# Reshaping a minibinder's interface with a TonB C-terminal domain protein

The surface covered by this 94-residue minibinder combines the exposed edge of a β-sheet with a neighboring helical face. It belongs to a TonB C-terminal domain-containing protein from Bacteriovoracales, and it offers backbone groups for strand pairing alongside polar and nonpolar side chains.

Target sequence: MKVLALLLLVSCSTFEKRDQARDLQSQMLRALNEKSPEFANCAKEHNLFKELGNDRVRVVLDLDINSKGQVEKFKIDNQQYPRKFVDCMFSVADLIIFPKLEKDQVVELTQPFIFSK

Starting binder: SDLDDRTVEVEVDVPGATASARRLSDDTFRIELTVPANEIATVTAPVRDPDLGRYEVGTVTVANFSGEPVTTTLTVRISDDPDKPLGPILADLD

Predicted complex (target, then binder):
Amino acid sequence: MKVLALLLLVSCSTFEKRDQARDLQSQMLRALNEKSPEFANCAKEHNLFKELGNDRVRVVLDLDINSKGQVEKFKIDNQQYPRKFVDCMFSVADLIIFPKLEKDQVVELTQPFIFSK
Amino acid sequence: SDLDDRTVEVEVDVPGATASARRLSDDTFRIELTVPANEIATVTAPVRDPDLGRYEVGTVTVANFSGEPVTTTLTVRISDDPDKPLGPILADLD
């Protein structure tokens, strides 16, 4: 009985932690992807395809989000992108209001975008 | 097998877009996403499988500026680091 109760408690605790982490990640990603049209517009407005000479471009954003829901760090995977495109992507990301976190932590998000014409 | 037990379901946020995912290894998935003409679709991948005891949450967004459907194949790596519950996801074009 005591061993069975212990196993049940461990299982419940582990399951709740996984559910909470998934809920937070989902909320963060939803906030990011609500701006997908604006991110895509950066590629359109700043001639990403023409400047790179490609019909398909993979762009990866890395964001550090602080506990206040603010972007603390912005990285893009390549420095060969047009500067105006990068500035546009940063401006969109910087305006996102992410969910606030209960504990003081930094959340790292990685978001690949595929722009295809 | 004709029903690969490594096939997992994924979510797509736009009607008319389709996505599927297949496990390649313990931490690597392949995602195929088809996006209708002039649409932007986001796939949430991979969907957690309770029987595998693995989960990772991440999104990949494809913006199709053309007048035809586009299909994109991506390879995604999953982190199971308990200290980084929102670990990095890499997506490579095939």

Every structure here is predicted, and every statement about binding is inferred from those predictions, with nothing measured.

At the start, the binder's fifth strand pairs with the target's sheet: Thr61 and Ala63 form backbone hydrogen bonds with target Pro112, Ile114 and Ser116. Binder Thr59 and Thr61 also bond to target Asn33 and Gln111. Just past the strand, binder Phe65 lies among target Ala40, Ala43, Lys44, Phe49 and Phe115.

Each mutant is built on, and compared with, the best design so far, called the incumbent. Residues belong to the binder unless marked as the target's.

## T42S/N64L/A91Y

Predicted affinity is much lower for T42S/N64L/A91Y. Ser42, in the fourth strand, hydrogen-bonds to target Ser36 instead of Asn33. Leu64 settles against target Ser116, and Tyr91 keeps alanine's contacts. Meanwhile, Phe65 and Ser66 lose packing at the target's C-terminal end. That disturbance may contribute to the drop, but it cannot be traced to one substitution.

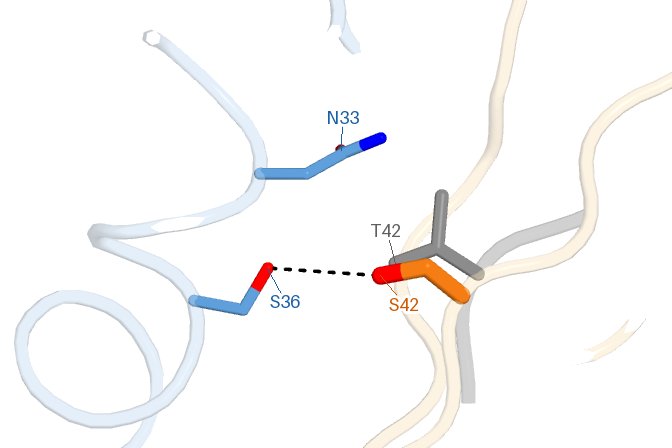
T42S beside target Asn33 and Ser36, with the old side chain in gray, the new one in orange and target residues in blue. Throughout, dashed lines are the polar contacts of just the one model drawn; the discussion ignores those that don't recur across predictions.

## P88T

P88T leaves predicted affinity about the same. Proline and threonine both merely graze target Thr110 from a loop, so there seems to be little interaction to lose. The starting design remains the incumbent.

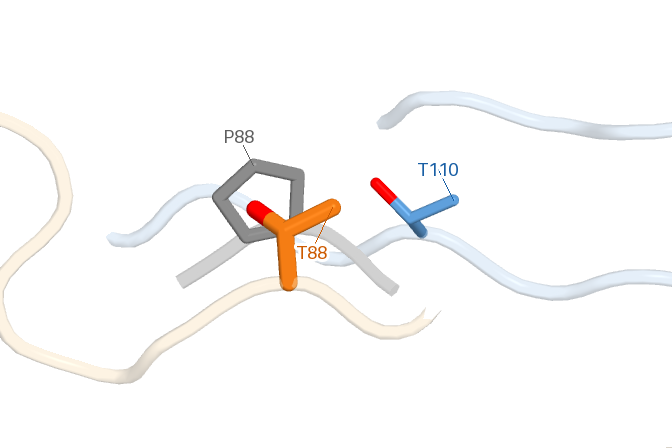
P88T near target Thr110.

## I40L/T42N/A91E

I40L/T42N/A91E comes out level in the prediction and is not kept. Leu40 holds on to target Ser36 but leaves Pro37 and Ala40, while Asn42 shifts its hydrogen bond from target Asn33 to Ser36. Glu91 loses alanine's backbone bond to target Arg58 and forms no salt bridge despite its charge. New backbone bonds from Leu86 to target Glu108 and Thr110 may offset these losses.

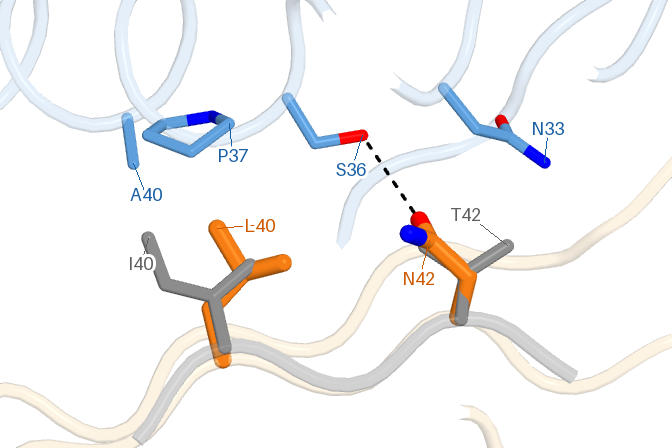
I40L and T42N with target Asn33, Ser36, Pro37 and Ala40.

## I40V/R48D/T71S

No clear change in affinity is expected from I40V/R48D/T71S. The shorter Val40 still reaches target Ser36 and Ala40, though not Pro37. Position 48 has no lasting target contact with either charge, and Ser71 gives up only a marginal approach to target Arg56. The incumbent stays.

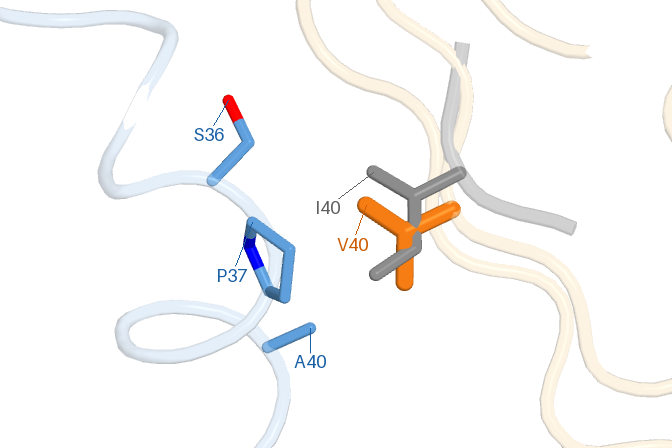
I40V with target Ser36, Pro37 and Ala40.

## Y55W/T61H/I89Y

Y55W/T61H/I89Y is computed to be unfavorable. Trp55 gains packing against target Arg18, Ala21 and Arg22. His61 preserves threonine's hydrogen bonds and also reaches target Leu32, while Tyr89 stays peripheral. However, Thr42 loses its bond to target Asn33, and Thr59 its backbone bond to target Gln111. The larger rings may unsettle the fit even as they touch more surface.

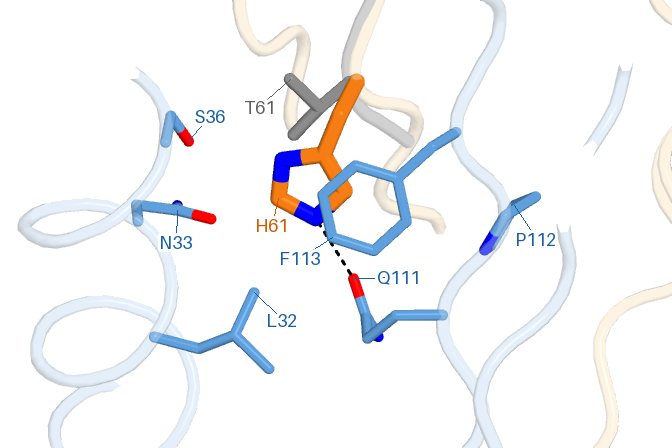
T61H among target Leu32, Asn33, Gln111 and Phe113.

## T59Q/L86G/A91L

The prediction barely moves with T59Q/L86G/A91L, and the incumbent is unchanged. Gln59 still bonds to target Gln111 but exchanges target Asn33 for the backbone of Leu29. Gly86 gives up packing against target Leu24, Gln25 and Val107, and Leu91 leaves target Arg58 and Pro112. Those contacts appear dispensable, at least in this combination.

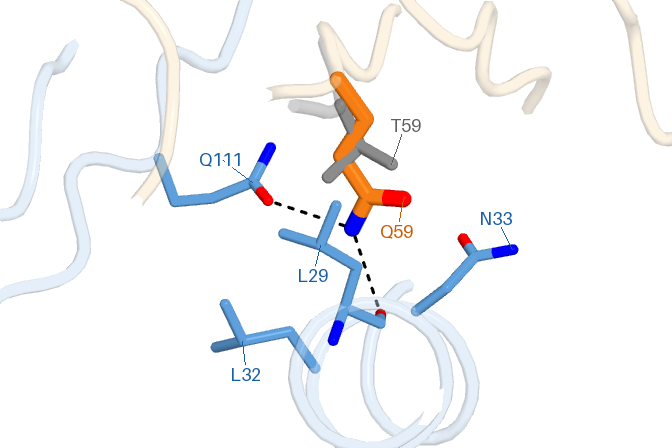
T59Q with target Leu29, Leu32, Asn33 and Gln111.

## V60A

V60A is predicted to improve binding. Ala60, in the pairing strand, rests against target Pro112 as valine does. Elsewhere, Ala91 gains packing with target Arg58 and Ile114, although Thr42 and Thr59 lose hydrogen bonding and Leu74 leaves target Ile114. Valine usually suits a β-strand better, but here a smaller side chain may let the binder's sheet sit more comfortably over the proline. This mutant becomes the incumbent.

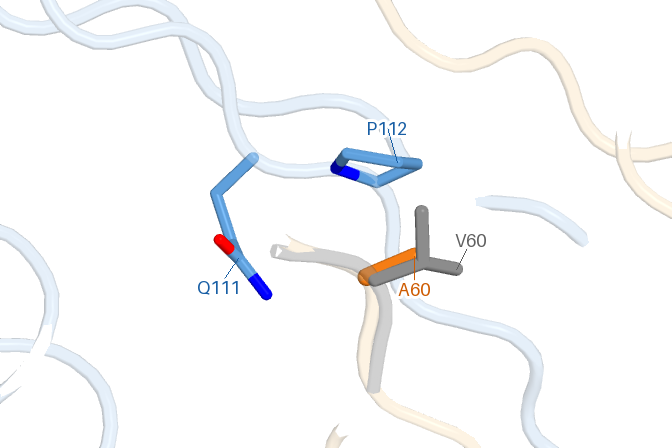
V60A beside target Gln111 and Pro112.

## F65P

F65P comes out behind the new incumbent in the prediction. Pro65 touches only target Ser116 and Lys117, abandoning the pocket around target Ala40, Phe49 and Phe115. The backbone bond to target Ser116 also disappears, consistent with proline's lack of an amide hydrogen. This single substitution shows that position 65 matters in the model, though it cannot separate lost packing from the altered backbone.

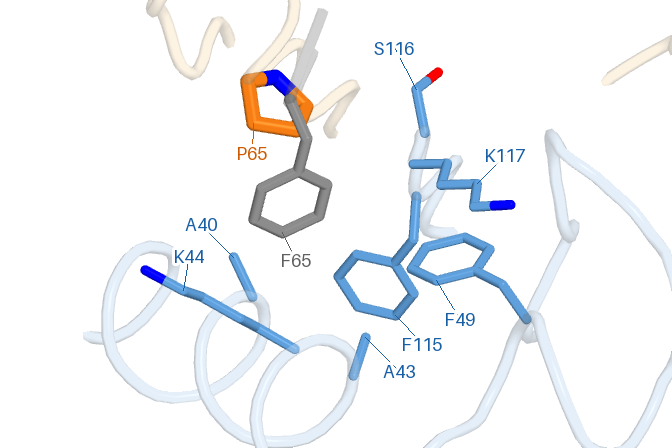
F65P with target Ala40, Phe49, Phe115, Ser116 and Lys117.

## T61Y/V62W/P88T

T61Y/V62W/P88T is expected to reduce affinity sharply. Tyr61 keeps the strand pairing but swaps threonine's bonds to target Asn33 and Gln111 for contacts around target Ser36 and Ala40. Trp62 spreads beyond target Ile114 to Arg56 and Ser116, and Thr88 leaves target Thr110. Thr59 and Ala60 both lose packing, which suggests that the bulky pair distorts how the strand sits.

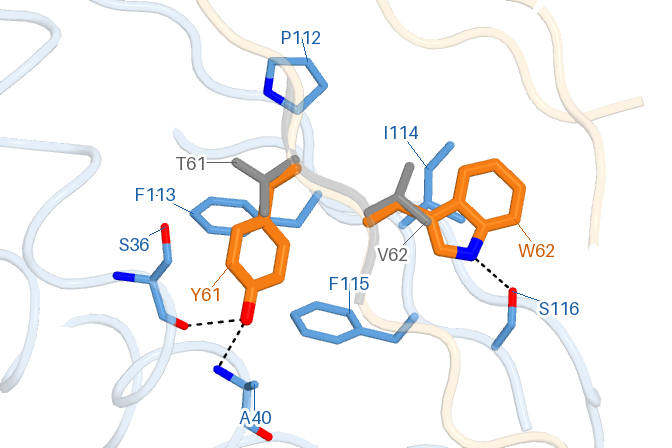
T61Y and V62W with target Ser36, Ala40 and Pro112 through Ser116.

## L52D/T59N/F65Q

With L52D/T59N/F65Q, predicted affinity is lower. Asp52 gains a salt bridge to target Arg18, while Asn59 keeps threonine's polar partners but loses target Leu29. Gln65 retains the backbone bond to target Ser116 and bonds to the backbone of target Ala40, yet phenylalanine's packing is gone. A polar amide is probably a poor filler for that largely nonpolar pocket.

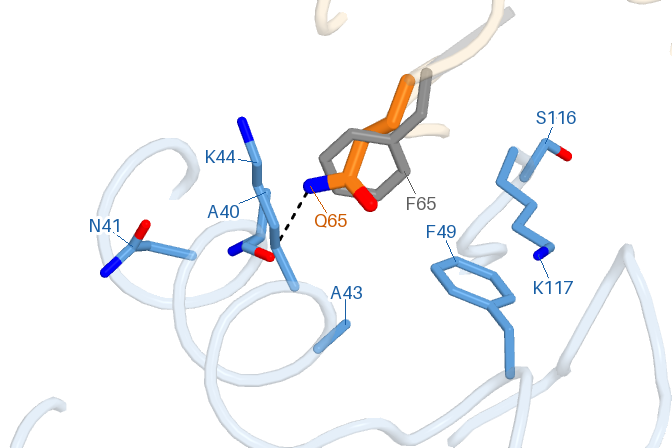
F65Q with target Ala40, Ala43, Lys44, Phe49 and Ser116.

## P46F/L86D/D92E

P46F/L86D/D92E comes out ahead in the prediction. Positions 46 and 86 have no persistent target contact before or after, and Glu92 only brushes target Arg58, so direct contacts do not explain the gain. Elsewhere, Glu56 now engages target Ser26 and Val70 meets target Ser116, perhaps through a small shift in the binder's position. All three substitutions pass into the incumbent, with none individually credited.

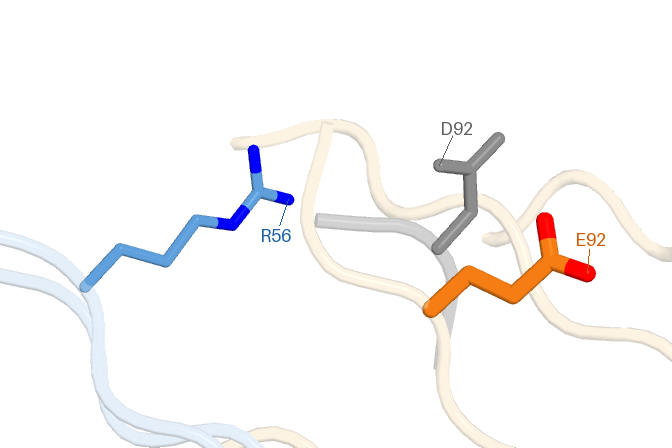
D92E shown with target Arg56.

## T44V/E56D/T72Q

T44V/E56D/T72Q is computed to be roughly neutral and is not carried forward. The shorter Asp56 keeps target Ser26 and adds a backbone bond to target Gln25, but loses the salt bridge to target Arg30. Gln72 reproduces threonine's contacts with target Arg56 and Ile114, and Val44 lies off the interface.

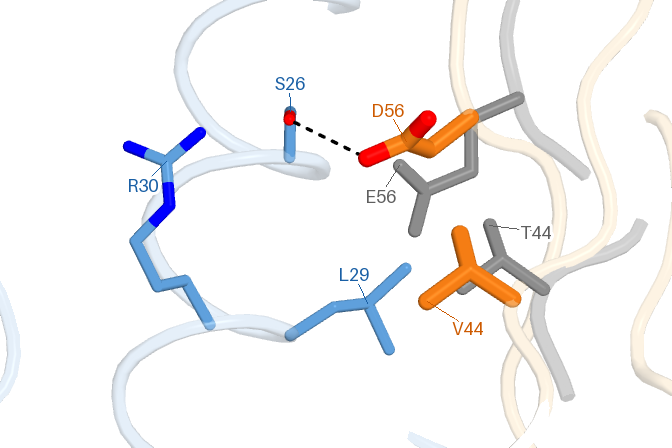
E56D and T44V with target Ser26, Leu29 and Arg30.

## A63L/V70A/I89L

Predicted affinity holds steady with A63L/V70A/I89L, so the incumbent stays. Leu63 preserves the strand pairing and extends its packing from target Phe115 to Ala40 and Phe113. Ala70 and Leu89 draw back from target Ser116 and Pro112, respectively. The gains and losses may cancel, or each may simply be small.

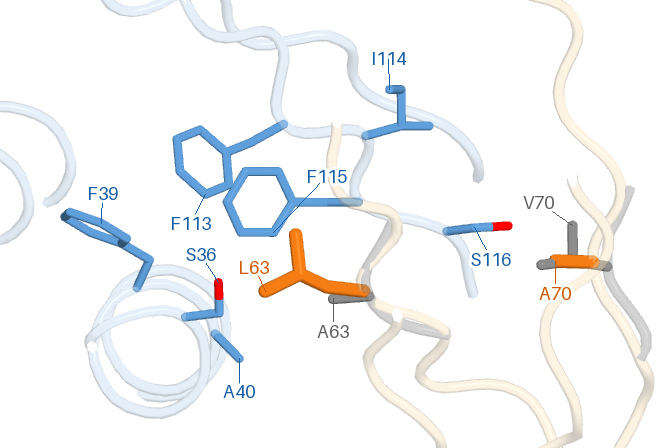
A63L and V70A with target Ala40, Phe113, Phe115 and Ser116.

## E56Q/A63Y/N64Q

E56Q/A63Y/N64Q is predicted to impair binding. Gln56 lacks the salt bridge to target Arg30, and Gln64 adds a hydrogen bond to target Ser116. Tyr63 reaches across to target Ser36, Phe39 and Ala40, while Ile40 loses target Pro37 and Ala40 and Thr61 loses target Phe113. The tyrosine may be gaining its contacts by displacing its neighbors.

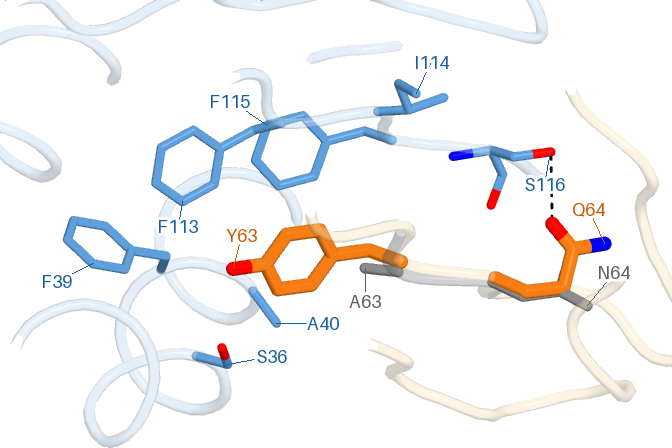
A63Y and N64Q with target Ser36, Phe39, Ala40, Phe113 and Ser116.

## T42H/E56N/T59L

T42H/E56N/T59L falls behind in the prediction. His42 adds a bond to target Ser36, but Asn56 largely withdraws from the helix. Leu59 still lies against target Leu29, yet its hydrocarbon side chain cannot bond to target Asn33 or Gln111. Covering polar groups while removing their partner is often costly and could contribute here.

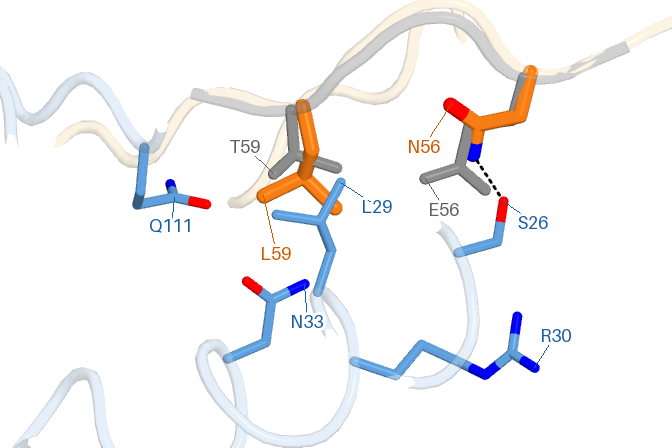
T59L and E56N with target Ser26, Leu29, Arg30, Asn33 and Gln111.

## E56Y/A60F/F65Y

Lower affinity is expected for E56Y/A60F/F65Y. Tyr56 trades glutamate's polar bonds for packing with target Ser26 and Leu29. Phe60 puts bulk back over target Pro112. Tyr65 bonds to the backbone of target Ala40 but loses packing with target Ala43, Lys44 and Ser116. Crowding at position 60 would agree with the V60A result, although the added hydroxyl at position 65 may also matter.

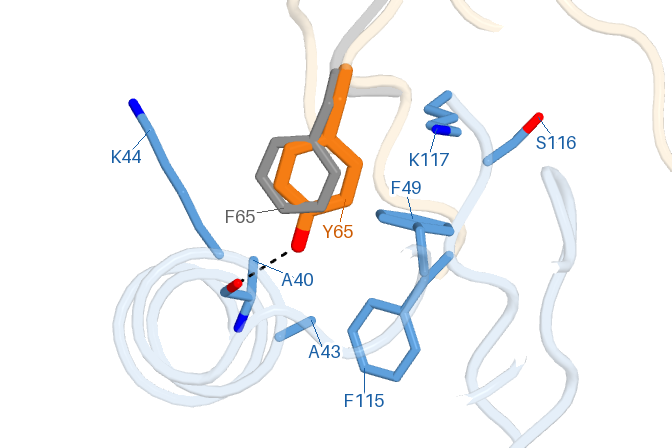
F65Y among target Ala40, Ala43, Lys44, Phe49 and Phe115.

## F65W/S66D/P88S

F65W/S66D/P88S roughly matches the incumbent in the prediction and does not replace it. Trp65 retains most of phenylalanine's partners, including target Phe49 and Phe115, along with the backbone bond. Asp66 touches target Lys117 as serine does, and Ser88 leaves target Thr110. The pocket appears to accept another large, mostly nonpolar ring.

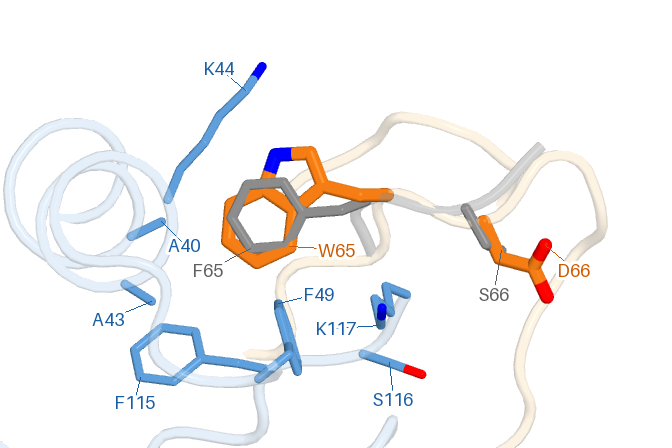
F65W and S66D with target Ala40, Lys44, Phe49, Phe115 and Lys117.

## E56Q

On its own, E56Q makes little difference to predicted affinity. Gln56 stays against target Ser26 but loses both the hydrogen bond to it and the salt bridge to target Arg30. These bonds evidently add little, perhaps because water competes for them. The earlier setback with E56Q/A63Y/N64Q therefore more likely involves its other substitutions.

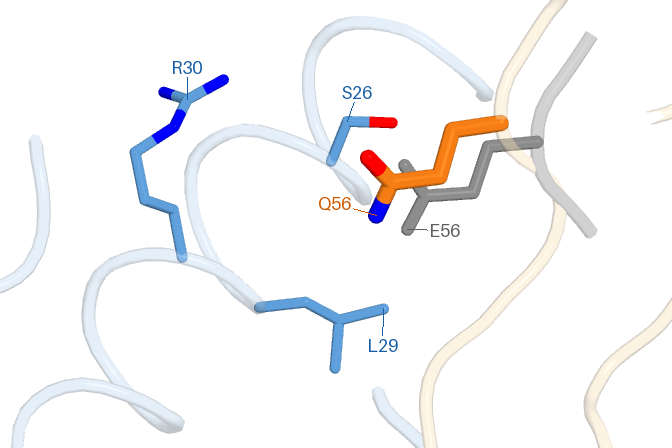
E56Q with target Ser26, Leu29 and Arg30.

## E56Y/V62L/T72N

E56Y/V62L/T72N is computed to be about neutral, leaving the incumbent in place. Tyr56 again replaces polar bonds with packing against target Ser26 and Leu29. Leu62 and Asn72 both maintain contact with target Ile114, and Asn72 keeps the bond to target Arg56. Since tyrosine is tolerated here, positions 60 and 65 are the likelier sources of the loss in E56Y/A60F/F65Y.

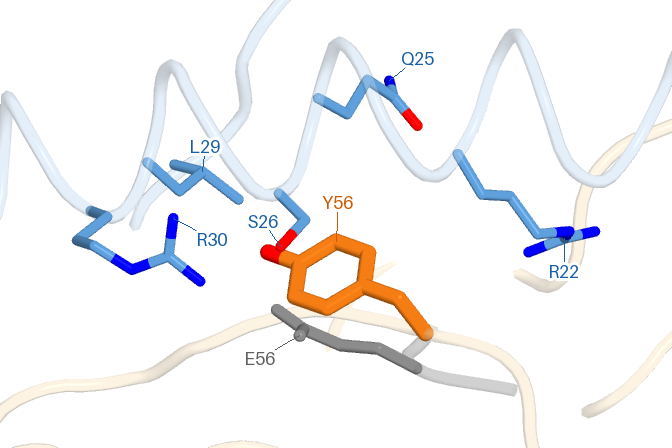
E56Y with target Arg22, Gln25, Ser26, Leu29 and Arg30.

## The resulting design: P46F/V60A/L86D/D92E

The best design combines V60A with P46F/L86D/D92E. It comes out far ahead of the starting binder in the prediction, and its interface is modelled with confidence.

Final binder: SDLDDRTVEVEVDVPGATASARRLSDDTFRIELTVPANEIATVTAFVRDPDLGRYEVGTATVANFSGEPVTTTLTVRISDDPDKPDGPILAELD

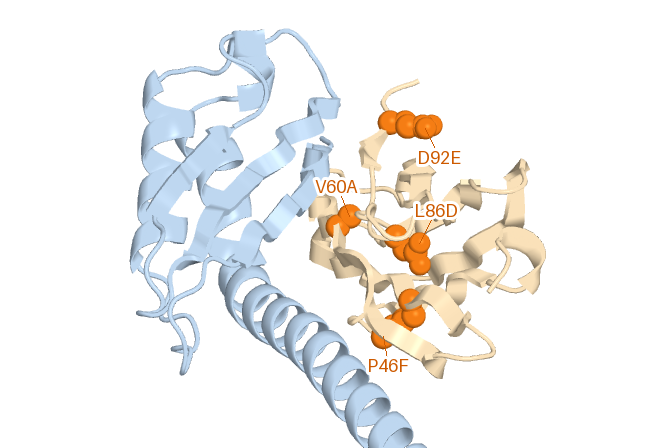
The whole final complex, with the target in pale blue, the binder in pale orange and side chains that differ from the start as orange spheres.

## What this target wants from a binder

The predictions favor a strand that pairs with target Pro112, Ile114 and Ser116 and carries compact side chains. Alanine at binder position 60 has the clearest support, since it is tested alone. Threonine suits position 61, where it bonds to target Asn33 and Gln111. Position 59 seems to need both hydrogen bonding and packing against target Leu29, which threonine and glutamine supply. Positions 62 and 63 tolerate leucine, but every mutant with an aromatic ring at positions 60 to 63 has lower predicted affinity, though always alongside other substitutions.

The place for a large ring is position 65, against target Ala40, Phe49 and Phe115. The predictions favor phenylalanine there and tolerate tryptophan. They disfavor proline, and glutamine and tyrosine appear only in mutants that fall behind.

Binder positions 56 and 88 are more permissive, and the salt bridge to target Arg30 appears optional. Phe46, Asp86 and Glu92 are favored as a set, for reasons their contacts leave unclear. Above all, the predictions argue against adding contacts at the expense of the paired strand's fit or the filled pocket at its end.